Designing a minibinder for Vibrio ZapC

The target was the Vibrio cell division protein ZapC: MEEIAKMLKPTNHWKWCFDKKENALFLSGLADGMAYQSNIPTKLLVDCALCTNEFTVDDAANFNSFKESTNGLPLSQVRQDELILACVAIRRFHKPVQPKSWFFDFQGGGYAPEEGELVYLKNSLNQGLFVVVESGENASVCISVDLEGFFLNGSKLLPFCHPIKVMHDRLARAELVDSFAPVALVG

Our starting point was this 67-residue minibinder: QKIIFVYGNFRFKGETPEERKYIRKLLKAADKGEEISEKELEKLLEKAEKTENSEKAKKILDFLFRN

The site to keep in mind on ZapC included a strand running from M34 to Q37, the loop before it (L30, D32, G33), nearby L8, and a helical surface bearing Q77, V78, R79, D81, E82 and L85. All the structures and binding effects that follow were computed, and only experiments could confirm them. The starting design could not be placed reliably on the target. Every mutation was in the binder, and each variant was built on the best design so far.

1. Carrying N9T/R11W/D31W/R66H, the modelled complex appeared less stable than with the starting design. Bulky tryptophans replaced charges in the binder's second strand (11) and first helix (31), while the other two mutations fell in loops. Neither design docked convincingly, so no contacts explained the loss.

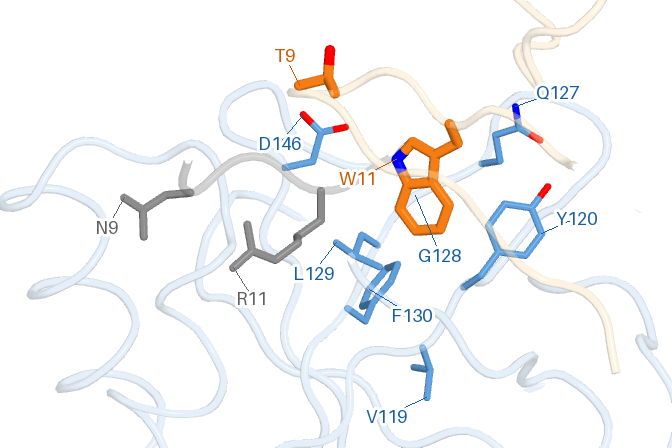
N9T/R11W near target Y120, L129 and F130, with the old binder overlaid on the new pose; in close-ups, old side chains are gray, new ones orange and target residues blue. Each close-up shows one of several predicted models, with close polar atoms joined by dashes; the text counts only contacts that most of the models share.

2. With the start as the baseline, F10I/N53R lowered predicted affinity. The binder's second strand lost an aromatic ring and a loop gained a positive charge, but how it met the target remained uncertain.

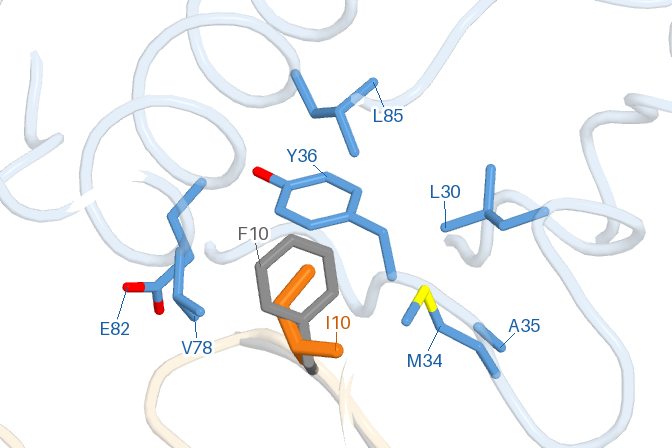
F10I among target L30, Y36, V78 and L85.

3. Next, F12E/A29V/R66N weakened predicted affinity. It put an acid in the second strand, enlarged a first-helix side chain and removed a charge near the tail, again without a dependable placement to interpret.

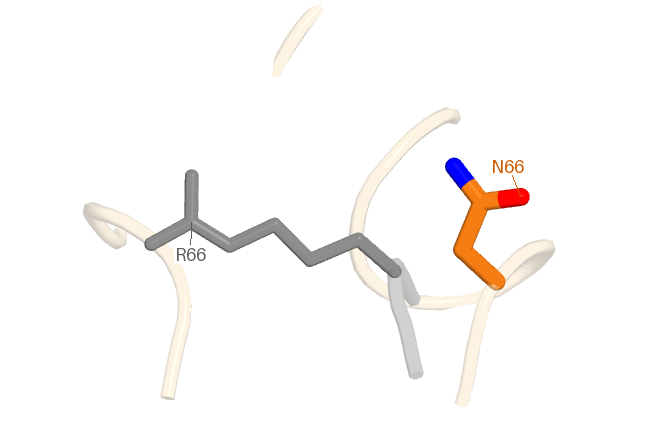
R66N, with the old binder overlaid on the new pose and no target residue close enough to draw.

4. The computed outcome of A30F/K32L/G33V/F63L was an essentially unchanged complex. Adding hydrophobic groups in and just after the first helix, with a smaller one at third-helix position 63, left the docking unresolved. The start was retained.

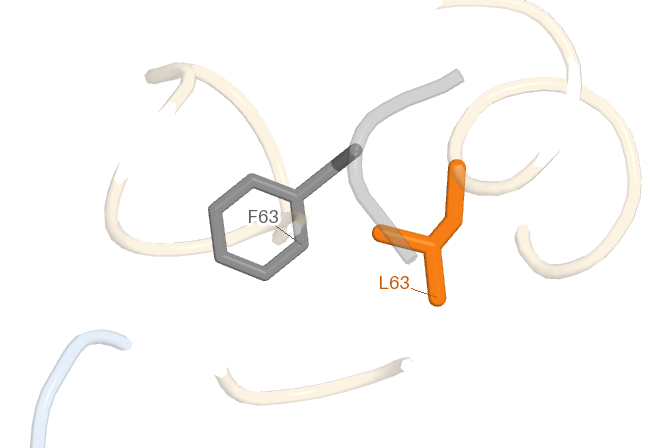
F63L, with the old binder overlaid on the new pose and no target residue within drawing range.

5. Once F12N/N53H/E55M/K59P was introduced, the design became a weaker binder in the prediction. The mutations spanned the second strand (12), a loop (53) and the third helix (55, 59). Proline may have disrupted that helix, though there was no trustworthy interface to inspect.

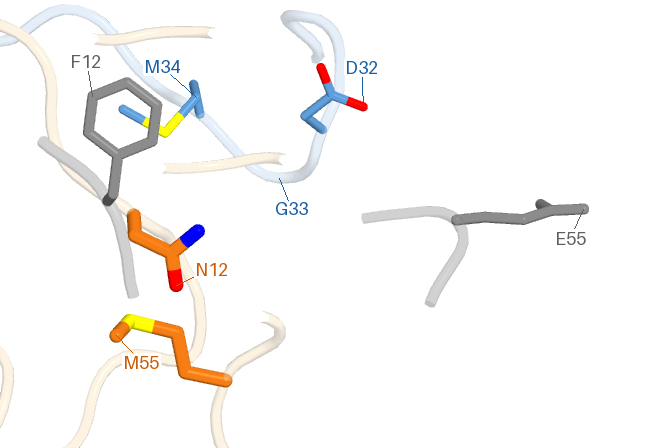
F12N/E55M near target D32, G33 and M34.

6. The R11L/F12A variant was expected to be less able to bind. Neighboring positions in the second strand lost a charge and a ring, and the binder's position stayed undefined.

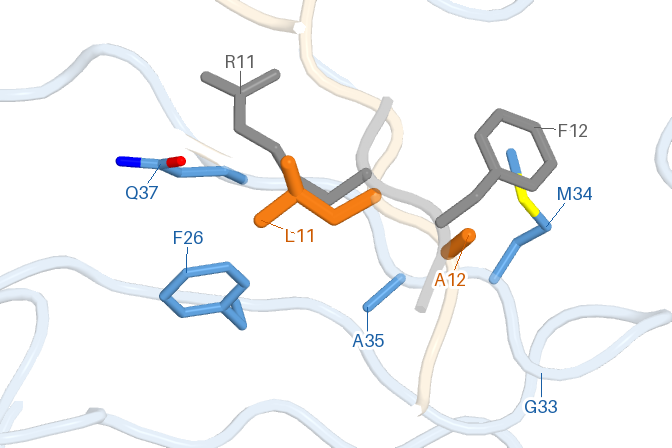
R11L/F12A beside target F26, M34, A35 and Q37.

7. With Y7F/R11S/E55I, the modelled complex appeared about as stable as before. Removing a first-strand hydroxyl and charges from the second strand and third helix produced no clear binding mode, so the start remained the best design so far.

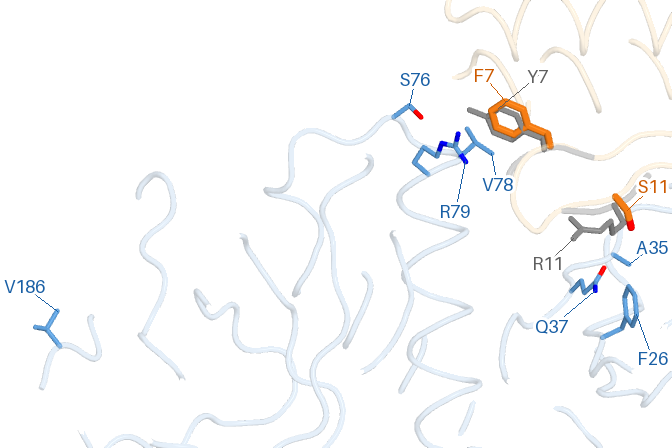
Y7F/R11S near target A35, Q37, V78 and R79.

8. Against that baseline, F10L/K32L/N67Q reduced predicted affinity. Leucines entered the second strand and first helix, and the last residue's side chain lengthened. There were no reliable contacts to account for the decline.

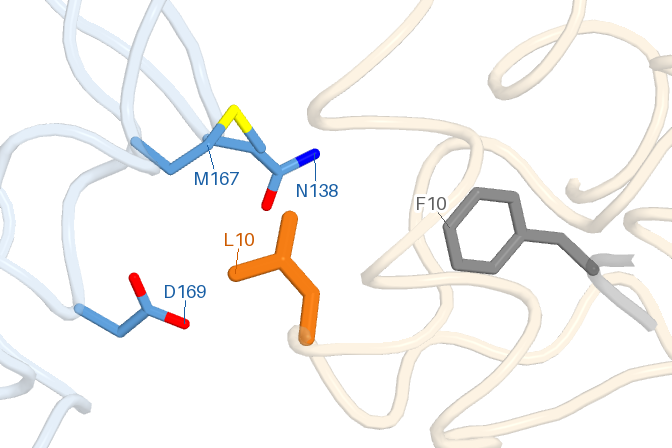
F10L near target N138, M167 and D169, with the old binder overlaid on the new pose.

9. K13L/N67Q greatly improved predicted affinity, and both mutations were carried forward. The binder now had a defined position. Its L13, in the second strand, rested against target G33 and shared a backbone hydrogen bond with it, while its terminal Q67 only grazed target K6. Lysine has the same backbone groups, so perhaps uncharged leucine sat more comfortably against the glycine and helped the strands pair. Neither mutation was tested alone, however.

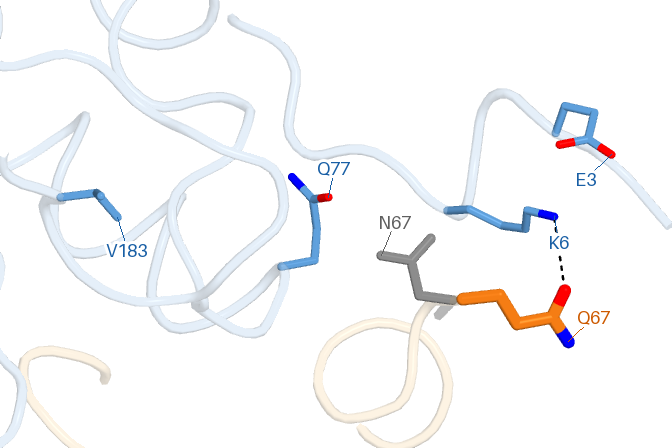
N67Q near target E3, K6 and Q77.

10. The predicted outcome of N9G/L27V/A57M was a more stable complex, giving a new best design so far. In a binder loop, N9 had leaned on target Y36 and E82 and hydrogen-bonded with Q37, N39 and E82. G9 kept only its backbone bonds to Q37 and E82, yet glycine's flexibility may have eased the turn. Helical positions 27 and 57 made no lasting target contact before or after. In the tail, Q67 gained packing against target Q77, while R66 loosened from target K6.

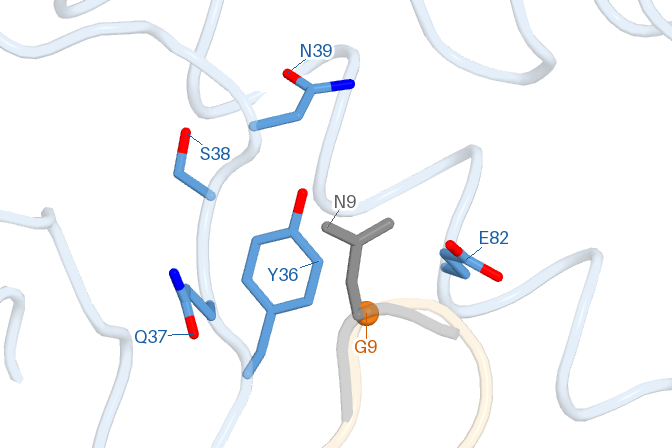
N9G beside target Y36, Q37, N39 and E82.

11. Once F12I/D62R/L64F was in place, predicted binding became weaker, and the variant was dropped. Binder I12 still met target M34, and in the third helix F64 pressed against target V78, which L64 had merely brushed. But R62 lost the contact D62 had made with target K6. Replacing a negative charge with a positive one near a lysine may have outweighed the added packing.

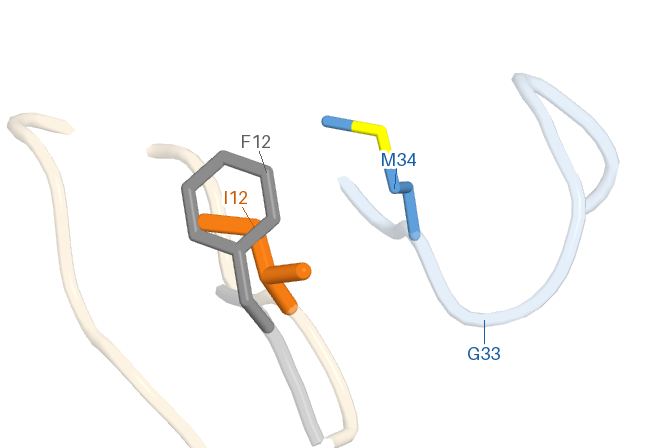
F12I beside target G33 and M34.

12. The F10Y/F12M/L64H variant was expected to be far less able to bind, and it lost its defined placement. Binder F10 had nestled among target L8, L30, Y36, V78, D81, E82 and L85, with F12 against M34 and L64 just reaching V78. Burying tyrosine's hydroxyl in that largely hydrophobic pocket could have been costly, although the other mutations may have contributed.

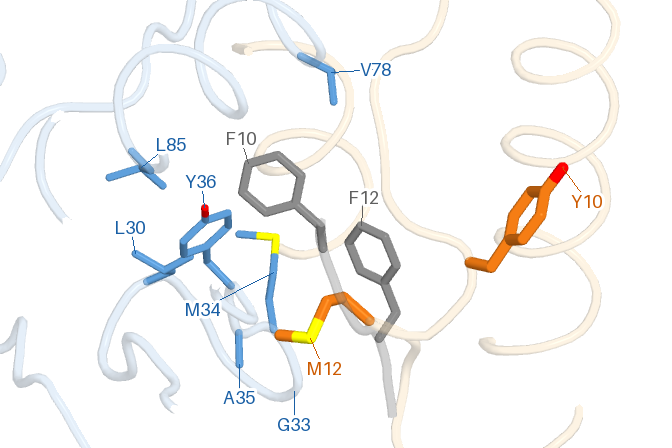
F10Y/F12M overlaid on the earlier design's pose, near target L30, M34, Y36 and L85.

13. Carrying K21R/A29I/R66P, the modelled complex appeared more stable, and all three mutations were kept. Binder R66 had only skimmed target K6, whereas P66 settled against target Q77, taking over from binder Q67. Proline's rigid ring may have steadied the tail there. First-helix positions 21 and 29 had no persistent target contact in either design.

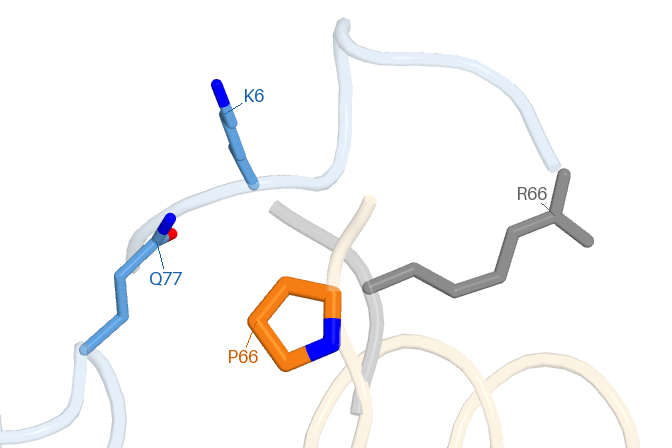
R66P near target K6 and Q77.

14. Relative to this best design so far, G9Q/L41F/D62E/F63A lowered predicted affinity. Binder Q9 kept the backbone bonds and added packing and hydrogen bonds with target Y36, N39 and E82, while binder F10 picked up target M34. However, F63 had touched target L8, M34 and V78, and A63 reached only M34. Position 62 stayed marginal, and second-helix position 41 stayed off the interface. Plausibly, lost hydrophobic packing or a less flexible turn cost more than the new bonds returned.

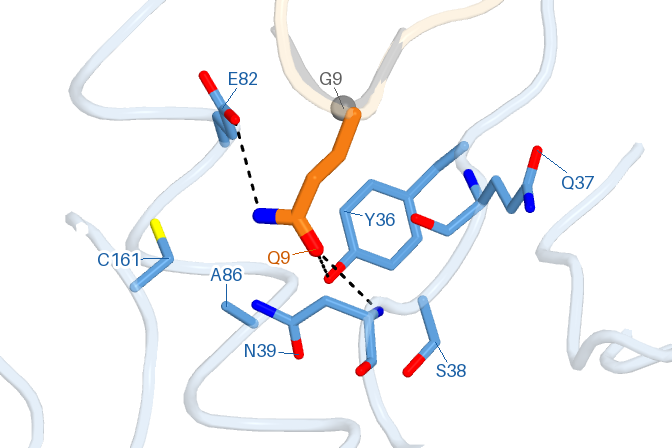
G9Q beside target Y36, Q37, N39 and E82.

15. Then F10Q/L41Y/F63L sharply weakened predicted affinity, leaving no convincing docking. Polar glutamine replaced the ring in the target's pocket, and leucine replaced the ring against target L8, M34 and V78. Since binder L41 had made no steady contact, the aromatic losses were the likelier cause, though their effects could not be separated.

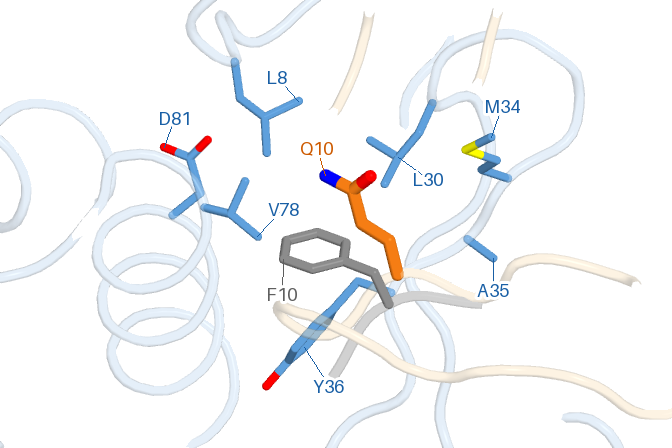
F10Q among target L8, L30, Y36, V78 and D81.

16. The computed outcome of I4T/V6E/E38K/L41H was a stabilized complex, and the mutations were kept. Three hydrophobic side chains became polar or charged, and one charge was reversed. None of these positions, in the first strand (4, 6) and second helix (38, 41), consistently touched the target before or after, so contacts did not explain the gain.

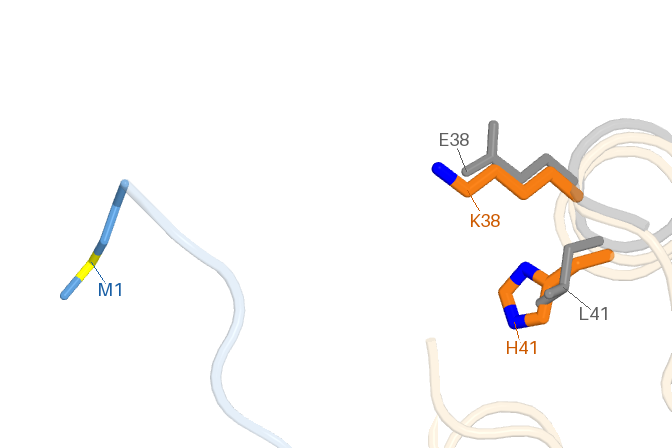
E38K/L41H with target M1.

That last variant was the best overall, with a confidently modelled interface and predicted binding far better than the start. It combined the mutations of variants 9, 10, 13 and 16: QKITFEYGGFRFLGETPEERRYIRKLVKIADKGEEISKKEHEKLLEKAEKTENSEKMKKILDFLFPQ

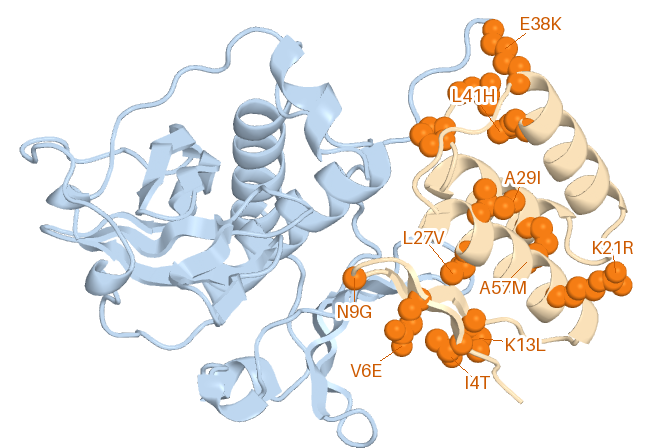
The final complex, with the target pale blue, the binder pale orange and side chains differing from the start as orange spheres.

So what did ZapC want from a binder? The predictions favored a strand laid alongside its own, with backbone hydrogen bonds from binder G9, R11 and L13 to target Q37, A35 and G33, respectively. Flexible glycine at 9 and hydrophobic leucine at 13 each accompanied gains, and R11's side chain added a hydrogen bond to target Q37. They also favored an aromatic center, with binder F10 in the pocket, F12 against target M34, and F63 across target L8, M34 and V78. Around the rim, binder Y7 met target V78 and R79, K56 met D32, and P66 met Q77.

Because mutations came in groups, the warnings remained inferences. The predictions disfavored every variant that replaced F10 or F12, most strongly those that put a polar group at 10 in an already docked binder. They also argued against shrinking 63 to alanine or placing a positive charge at 62, near target K6.